The starting design was an antibody Fv modelled against a DNA-binding GntR family transcriptional regulator from Rhizobium.

Target sequence, possibly a single domain: MRTHLEVVHALSDLLRRLRLRPPSQIRFRTIANTPTTVKFSRHELLNALYALEYEGVIALHNDHSFSVLKPSSAI

Starting design: VH: QVQLQQPGADLVRPGVSVKLSCKASGYDFTDFDMNWVKQRPGQGLEWIGMIDPGTGTTRLSQKFKDKATLTVDKSSSTAYMQLSSPTSEDSAVYYCARSPSRLQIFQYWGQGTLVTVSA VL: DIVLTQSPASLTVSLGQRATISCRASKSVEFWEGDRLEWYQQKPGQPPKLLIYRASFLASGIPARFSGSGSRTDFTLTINPVEADDVATYYCQQSYEFPATFGGGTKLEIK

Modelled complex:
């Protein structure tokens, strides 16, 4: 859980810094290829996205994009 | 603490519509979808439909499209399901259940309302 | 609609043993690189309780003796070791596409 929680925090911080207006749509490749996230494996990033989906922060779509459902101040 | 409060029972005469309630607390009512699930005694679970409380948009399973109507009252954080023209086939426990937007994972459930349609 | 077939319909085990419950989907529930398959526990007179989401992730507050495995169409809920509190009916559910559908249930009893 320490490594998983680290990835979730890193993704949350990234999403907050993007300052998107809900519901803004982002592609997975956009968030996977940043200095913050490049050090995590694809599997680690996906599990963190699934955790954020479970918590209601994002909605995943079939085209490997997702919508941010909360304003940056609530992330 | 997330809570979904439902009345425990409702005795209904055939043909007289009934409106079931689900009062939500402990979270922002408009941030999550509200779902309704039917369970007849000794039988499995059947998804009826859902409503997005922020927009009022609903989705119903095909089986229930002419049976159930879903509404919300945002000011009281209460979701409603109306059953039209009840028959004995409608006698069941009806649960409300919260899910994340666009994701049908039912994390929190009400205690259920037992609807009995008398002969 | 996706049909979920559970087996067995009922299962009797001794305290401390392993219980294994199967769920088979009529089509793959793989979404991105995970699976949209949930498990619920329901005790008499109570609503269902979420145990597992996305095939293998424990819901908040669920003890580690519950685990989920499998992929695409074939899934397993494992309870190891079984305790007295585990007497219940267990349901799988898919969250892959509208409408949500449930398996027929598996009743767990202790001898």
């Amino acid at each position: 859980m320490r490594t998983h929680l680290e990835v979730v925090h890193a993704l949350s911080d990234l999403l907050r810094r993007l300052r998107l207006r809900p519901p803004s749509q982002i592609r997975f490749r956009t968030i996977a290829n940043t200095p913050t996230t490049v050090k995590f494996s694809r599997h680690e990033l996906l599990n963190a996205l699934y955790a954020l989906e479970y918590e209601g922060v994002i909605a995943l779509h079939n085209d490997h994009s997702f919508s941010v459902l909360k304003p940056s101040s609530a992330i | 603490q997330v809570q979904l409060q439902q009345p425990g029972a409702d005795l209904v005469r055939p043909g007289v519509s009934v409106k079931l309630s689900c009062k939500a607390s402990g979270y922002d009512f408009t941030d999550f979808d509200m779902n309704w699930v039917k369970q007849r005694p000794g039988q499995g679970l059947e998804w009826i439909g859902m409503i997005d409380p922020g927009t009022g948009t609903t989705r119903l399973s095909q089986k229930f499209k002419d049976k159930a109507t879903l509404t919300v009252d945002k000011s009281s954080s209460t979701a409603y399901m109306q059953l039209s023209s009840p028959t004995s086939e409608d006698s069941a426990v009806y649960y409300c259940a919260r899910s994340p937007s666009r994701l049908q994972i039912f994390q929190y459930w009400g205690q259920g309302t037992l609807v009995t349609v008398s002969a | 609609d996706i049909v979920l077939t559970q087996s067995p319909a009922s299962l009797t085990v001794s305290l401390g043993q392993r219980a294994t419950i199967s769920c088979r989907a009529s089509k793959s529930v793989e979404f991105w690189e995970g699976d949209r398959l949930e498990w619920y526990q329901q005790k008499p007179g109570q609503p269902p309780k979420l145990l597992i989401y996305r095939a293998s992730f424990l819901a908040s507050g669920i003890p580690a003796r519950f685990s989920g495995s499998g992929s695409r169409t074939d899934f397993t809920l494992t309870i190891n070791p079984v305790e007295a509190d585990d007497v219940a009916t267990y349901y799988c559910q898919q969250s892959y596409e509208f409408p949500a559908t449930f398996g027929g249930g598996t009743k767990l009893e202790i001898k």

Every structure and binding outcome here is a prediction, with no measured affinity behind it. The prefixes H: and L: mark the binder's heavy and light chains, and unprefixed residues belong to the target. Numbering is sequential along each chain and follows no antibody scheme.

The light chain made most of the contacts. In CDR-L1, L:Phe31 and L:Trp32 lay against a patch around Leu60, while L:Glu33 and L:Arg36 formed salt bridges with Arg42 and Glu53, respectively. CDR-L2 rested on the helical residues Asn47 and Tyr50. CDR-H3 and the light-chain framework gathered around Tyr54.

Each candidate was compared with the parent sequence, the best design up to that point.

## Candidate 1

All told, the variant with L:Arg36Ser and L:Arg54Lys was predicted to bind far more weakly. L:Arg36 had paired with Glu53, and L:Arg54 had lain against Tyr50. The variant could not be placed reliably. Serine cannot form a salt bridge and lysine lacks arginine's flat guanidinium group, so either change may have contributed.

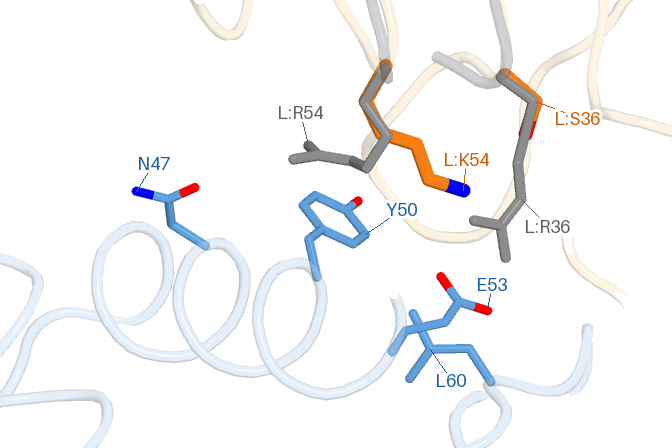
L:Arg36Ser and L:Arg54Lys near Tyr50 and Glu53, with old side chains gray, new ones orange and target residues blue. Only one of the repeated predictions is pictured each time, with dashes for its possible hydrogen bonds; the text goes by what most predictions agree on, which may be fewer bonds.

## Candidate 2

The modelled interface after H:Ser101Lys and L:Tyr53His was about as stable as before, and the parent sequence was kept. H:Lys101 in CDR-H3 only grazed the target, as serine had. Framework L:His53 still lay against Tyr54, suggesting that another ring could serve there, although L:Phe57 lost its contact with Asn47.

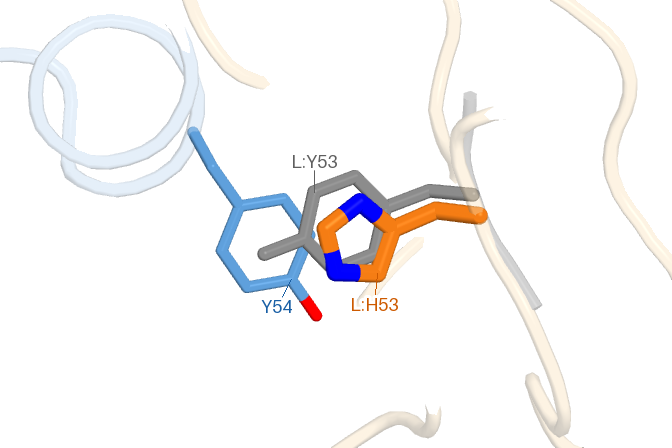
L:Tyr53His beside Tyr54.

## Candidate 3

Judged against the parent sequence, the L:Phe31Leu variant's predicted hold was looser. The phenylalanine had covered Leu60, His61 and Asn62, and no dependable arrangement emerged with leucine. Hydrophobicity alone apparently did not replace the broad, flat ring.

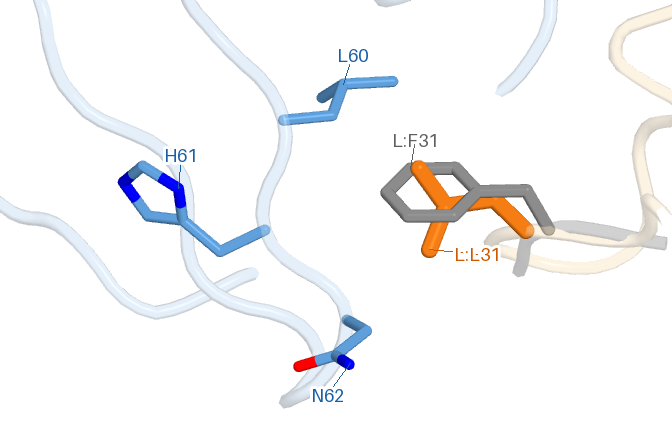
L:Phe31Leu beside Leu60, His61 and Asn62.

## Candidate 4

Owing to H:Leu103Thr and L:Trp32Thr, the computed complex weakened greatly, and its geometry became uncertain. H:Leu103 had touched Glu53. L:Trp32 had nestled among Phe28, Leu46, Leu60, His64 and Ser65 and hydrogen-bonded to the His61 backbone. Threonine could hardly fill that space, a likely cause, though the two changes were not separated here.

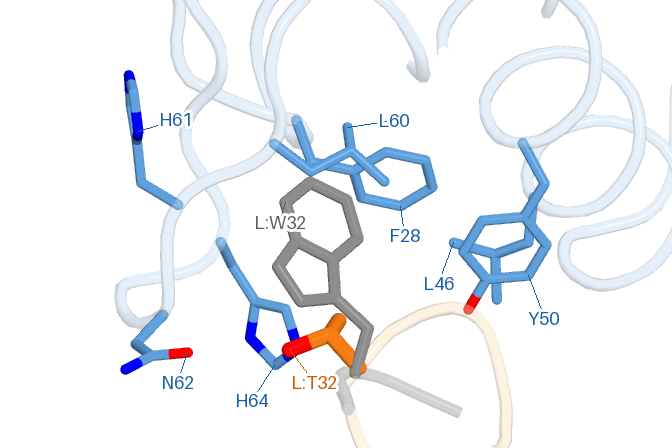
L:Trp32Thr, superimposed on the parent's pose, among Phe28, Leu46, Leu60 and His61.

## Candidate 5

In the model, L:Gly34Asp with L:Phe57Tyr appeared to leave the Fv worse at binding. The L:Gly34 backbone had hydrogen-bonded to Tyr50, and L:Phe57 had rested on Asn47. Aspartate may have restricted a loop shape that glycine allowed, but there was no trustworthy structure to distinguish this from an effect of the added hydroxyl.

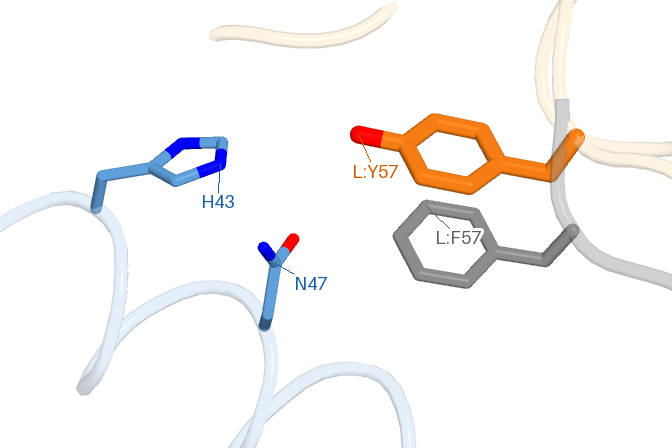
L:Phe57Tyr near His43 and Asn47.

## Candidate 6

When the binder took on L:Arg54Leu, the predicted result was a large loss of binding. This CDR-L2 arginine had lain against Tyr50, and the leucine's contacts could not be established. A short, branched, neutral side chain presumably lacked the reach or charge suited to a surface that also carried Glu53.

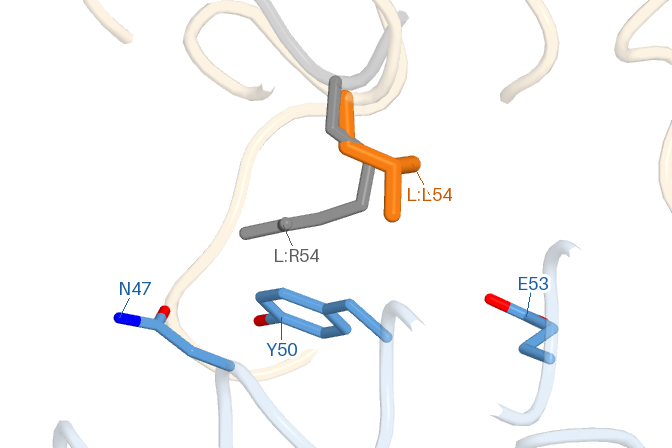
L:Arg54Leu near Asn47, Tyr50 and Glu53.

## Candidate 7

All told, the L:Arg54Tyr variant was expected to bind much more weakly. A ring might have replaced arginine's packing on Tyr50, yet no convincing complex formed. Together with the leucine result, this suggested that the position needed arginine's charge or shape more than bulk.

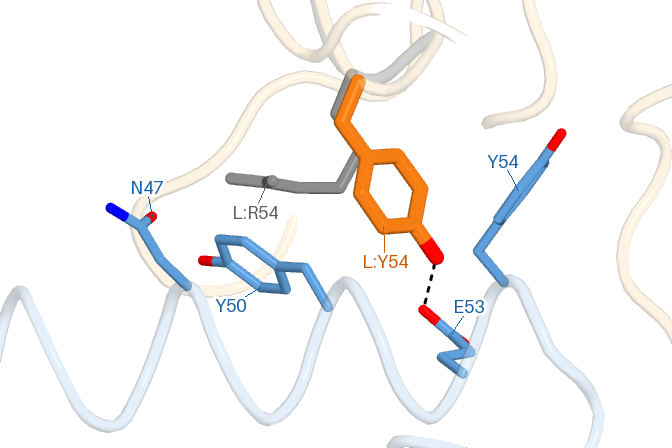
L:Arg54Tyr near Tyr50, Glu53 and Tyr54.

## Candidate 8

The modelled interface after H:Pro100Ile and L:Trp32Phe was far less stable, with no well-defined arrangement. H:Pro100 had touched Tyr54 and may have stiffened CDR-H3. Phenylalanine is smaller than L:Trp32 and lacks the indole NH, the likely donor to the His61 backbone. Either change could have been responsible.

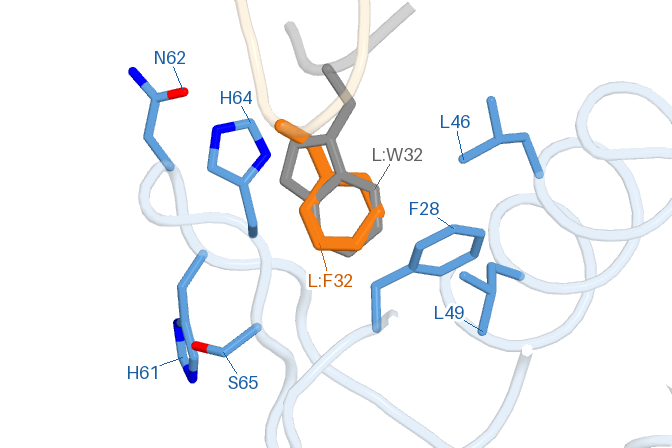
L:Trp32Phe among Phe28, Leu46, His61 and His64.

## Candidate 9

Against the parent sequence, the predicted hold with H:Arg102Glu and L:Phe57Thr was looser. H:Arg102 had only brushed Ala59, His61 and Ser67, while L:Phe57 had covered Asn47. The new contacts were uncertain, leaving both the charge reversal and the lost ring as possible causes.

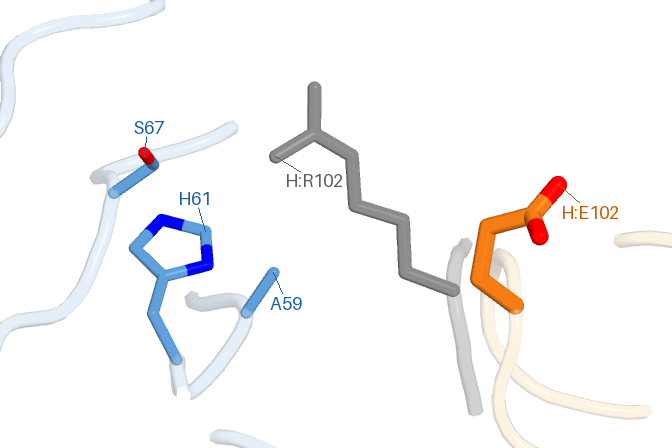
H:Arg102Glu near Ala59, His61 and Ser67.

## Candidate 10

Owing to H:Leu103Thr alone, the computed complex strengthened, and this variant became the parent sequence. Threonine lay against Glu53 as leucine had, and a smaller, polar side chain plausibly suited that acidic neighbour. H:Gln107 gained a hydrogen bond to the Tyr54 backbone, and Tyr50 exchanged its bond with the L:Glu33 backbone for bonds with those of L:Phe31 and L:Trp32. The result pointed to L:Trp32Thr as the damaging change in candidate 4.

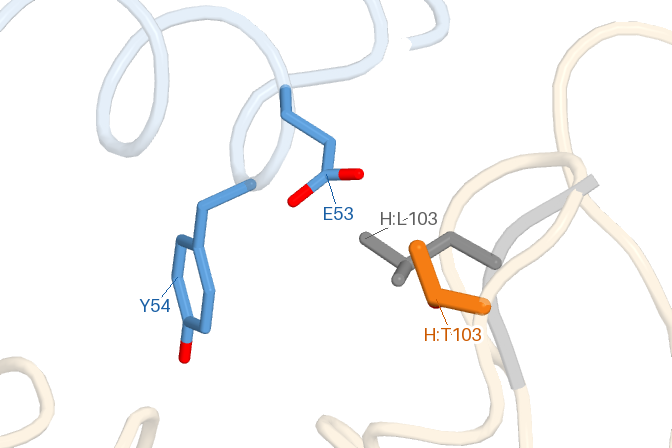
H:Leu103Thr beside Glu53 and Tyr54.

## Candidate 11

In the model, H:Phe32Tyr with H:Ser101Ile appeared to leave the Fv better at binding, and both were carried forward. In CDR-H1, H:Phe32 had rested on Glu55 and Gly56. Tyrosine stayed on Gly56 and hydrogen-bonded to Lys70 and the Glu55 backbone, while H:Ile101 scarcely reached the target.

Elsewhere, L:Arg54 gained a salt bridge with Glu53, L:Phe57 met Tyr50, and the L:Ser60 backbone bonded to Tyr54. Tyr50 lost its bond with L:Phe31 and its packing with L:Trp32. The gain may have reflected this wider resettling and could not be assigned to either change.

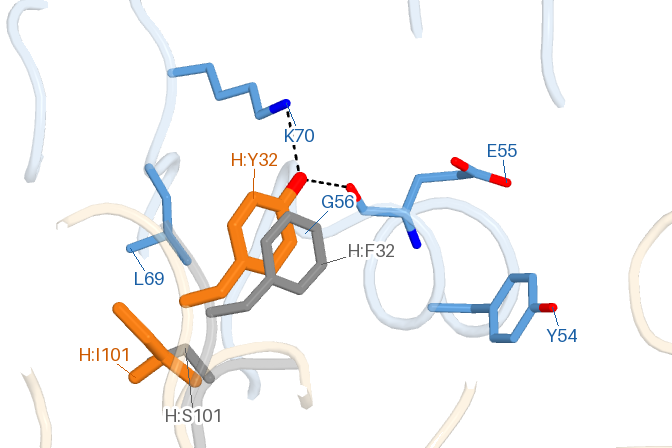
H:Phe32Tyr and H:Ser101Ile near Glu55, Gly56, Leu69 and Lys70.

## Candidate 12

With L:Phe31Tyr and L:Glu33Tyr, the predicted result was a large loss of binding. L:Tyr31 made hydrogen bonds to Asn62 and Tyr50 but no longer covered Leu60 and His61. L:Tyr33 touched Arg42, Leu46 and His64 without glutamate's salt bridge, and the L:Ser60 bond to Tyr54 disappeared. The new contacts apparently could not repay the lost charge pair and packing.

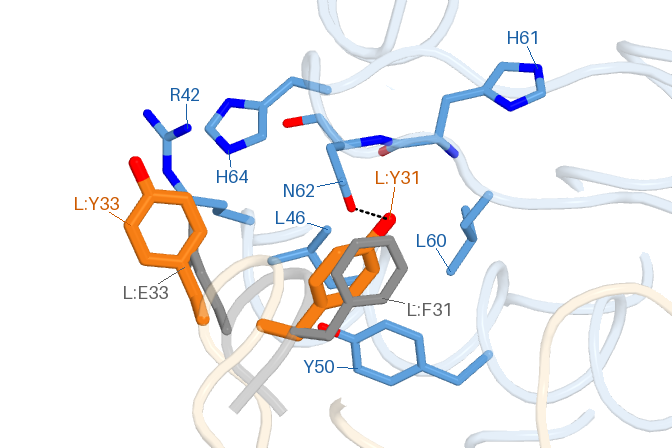
L:Phe31Tyr and L:Glu33Tyr near Arg42, Leu46, Leu60 and Asn62.

## Candidate 13

All told, the L:Arg36Tyr variant was predicted to bind far more weakly. The salt bridge to Glu53 became a hydrogen bond, and L:Ser60 lost its bond to Tyr54, although L:Trp32 gained packing on His61. A neutral donor seemed a poor substitute for a positive charge opposite this carboxylate.

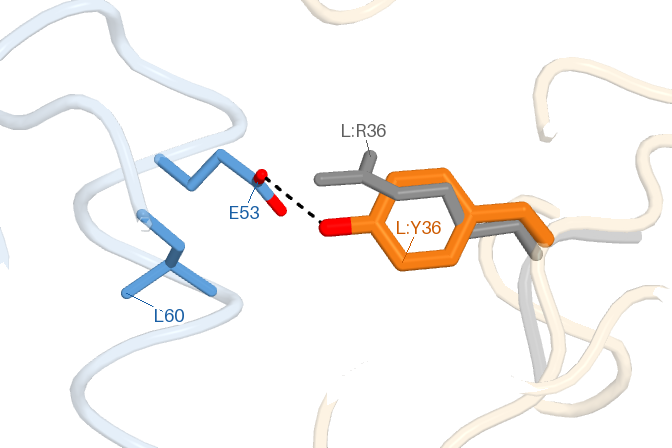
L:Arg36Tyr near Glu53 and Leu60.

## Candidate 14

The modelled interface after L:Gly34Ser and L:Tyr53Lys was much less stable. L:Ser34 touched Tyr50 without glycine's backbone hydrogen bond, while L:Lys53 still lay against Tyr54. Contacts were also lost between L:Arg54 and Glu53, L:Phe57 and Tyr50, and H:Tyr32 and Lys70, though H:Ile101 reached Leu69. Such scattered effects suggested that one or both changes had shifted the Fv's seating.

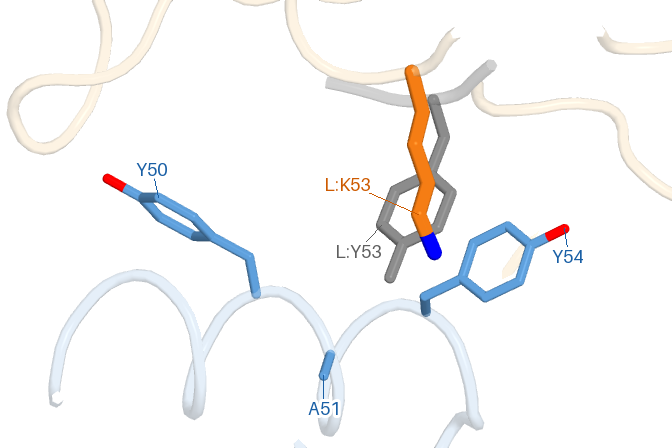
L:Tyr53Lys near Tyr50, Ala51 and Tyr54.

## Candidate 15

Judged against the parent sequence, the predicted hold with H:Arg102Gln and L:Glu33Asp was far looser. H:Arg102 had by now settled against His61, which glutamine only skimmed. L:Asp33 kept the Arg42 salt bridge but lost glutamate's contact with Leu46. The L:Ser60 bond to Tyr54 also went, while H:Ile101 met Leu69 and the L:Phe31 backbone bonded to Tyr50. Side-chain length may have mattered at either changed site.

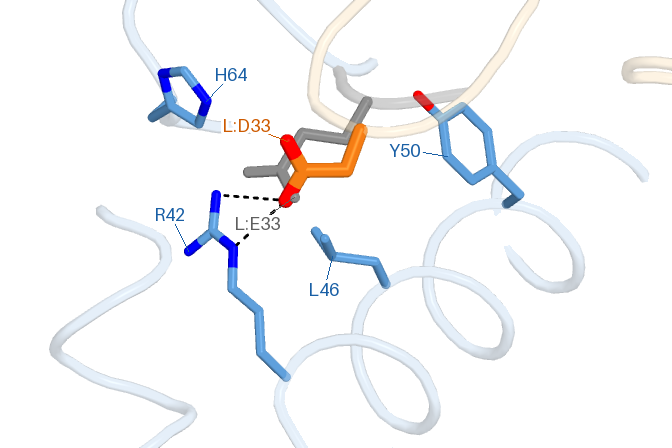
L:Glu33Asp near Arg42 and Leu46.

## Candidate 16

Owing to H:Thr103Asn, the computed complex weakened sharply. Asparagine touched Glu53 as threonine had, and H:Pro100 lost contact with Tyr54, which hardly explained so large an effect. Since threonine surpassed both leucine and asparagine, its compact, branched shape may have mattered beyond its polarity.

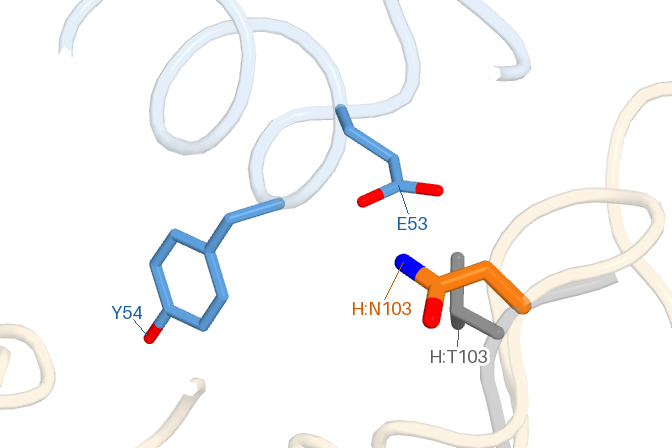
H:Thr103Asn beside Glu53 and Tyr54.

## Candidate 17

In the model, H:Tyr32Asn appeared to leave binding about the same, and tyrosine was retained. Asparagine made no persistent contact, giving up those with Glu55, Gly56 and Lys70. The tyrosine's hydrogen bonds therefore seemed to add little, perhaps because water could satisfy the same groups.

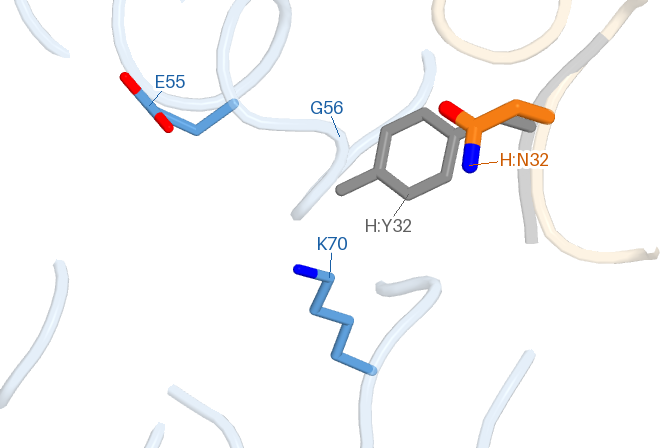
H:Tyr32Asn near Glu55, Gly56 and Lys70.

## Candidate 18

When the binder took on H:Gln107Lys and L:Arg36Lys, the predicted result was improved binding, and both were kept. In CDR-H3, H:Lys107 preserved glutamine's packing and hydrogen bond with Tyr54, while L:Lys36 preserved the Glu53 salt bridge. L:Tyr53 gained contact with Tyr50 and L:Ser60 a further hydrogen bond to Tyr54, whereas H:Tyr32 left Gly56 and H:Pro100 left Tyr54. A closer light-chain fit against the two target tyrosines was a plausible cause, but neither change was tested alone.

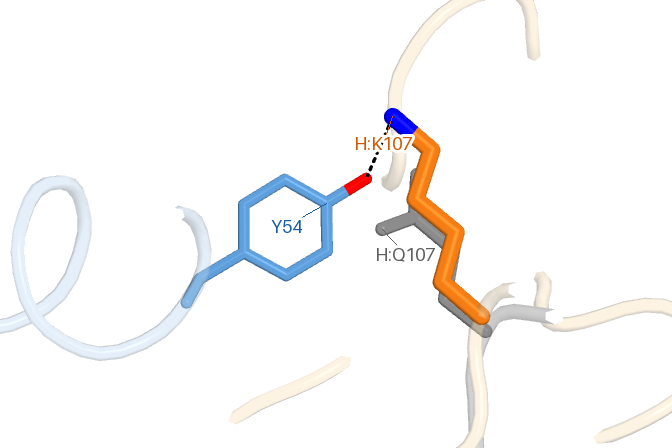
H:Gln107Lys beside Tyr54.

## The resulting design

Candidate 18 was the best overall and was predicted to bind far better than the starting design. It carried H:Phe32Tyr, H:Ser101Ile, H:Leu103Thr, H:Gln107Lys and L:Arg36Lys, and its interface was modelled with confidence.

Final design: VH: QVQLQQPGADLVRPGVSVKLSCKASGYDFTDYDMNWVKQRPGQGLEWIGMIDPGTGTTRLSQKFKDKATLTVDKSSSTAYMQLSSPTSEDSAVYYCARSPIRTQIFKYWGQGTLVTVSA VL: DIVLTQSPASLTVSLGQRATISCRASKSVEFWEGDKLEWYQQKPGQPPKLLIYRASFLASGIPARFSGSGSRTDFTLTINPVEADDVATYYCQQSYEFPATFGGGTKLEIK

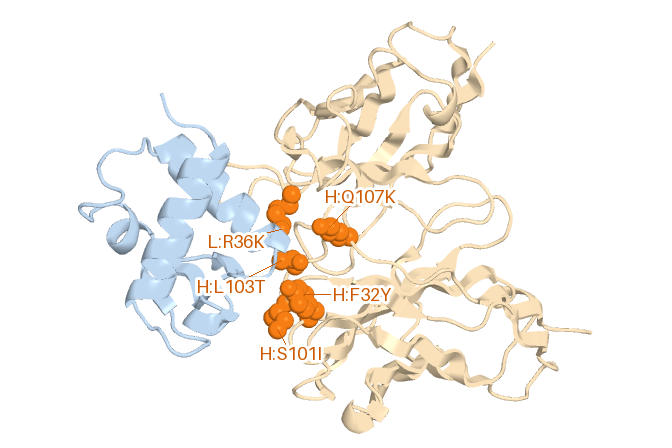
The whole final complex, with the target pale blue, the binder pale orange and side chains that differ from the start as orange spheres.

## What the target wanted

The predictions favored a light chain that kept its original chemistry. In CDR-L1, that meant L:Phe31 across Leu60 and His61, the large indole of L:Trp32 among Phe28, Leu46 and Leu60, and L:Gly34 with its backbone bonded to Tyr50. L:Glu33 supplied an acid long enough to reach both Arg42 and Leu46. The evidence for these last three binder residues came from paired changes. Around Glu53 and Tyr50, the predictions favored positive charge, as L:Lys36 or L:Arg36 together with L:Arg54.

In the heavy chain, the clearest preference was for compact H:Thr103 against Glu53. The favored design also surrounded Tyr54 with packing from H:Ile105, L:Leu50 and L:Tyr53 and hydrogen bonds from H:Lys107 and L:Ser60. Heavy-chain positions 32 and 101 appeared more tolerant of substitution.

The changes to avoid, on these predictions, were shrinking the CDR-L1 aromatics, replacing L:Gly34, and trading salt-bridging residues for neutral ones, even where the replacement offered a hydrogen bond or extra packing.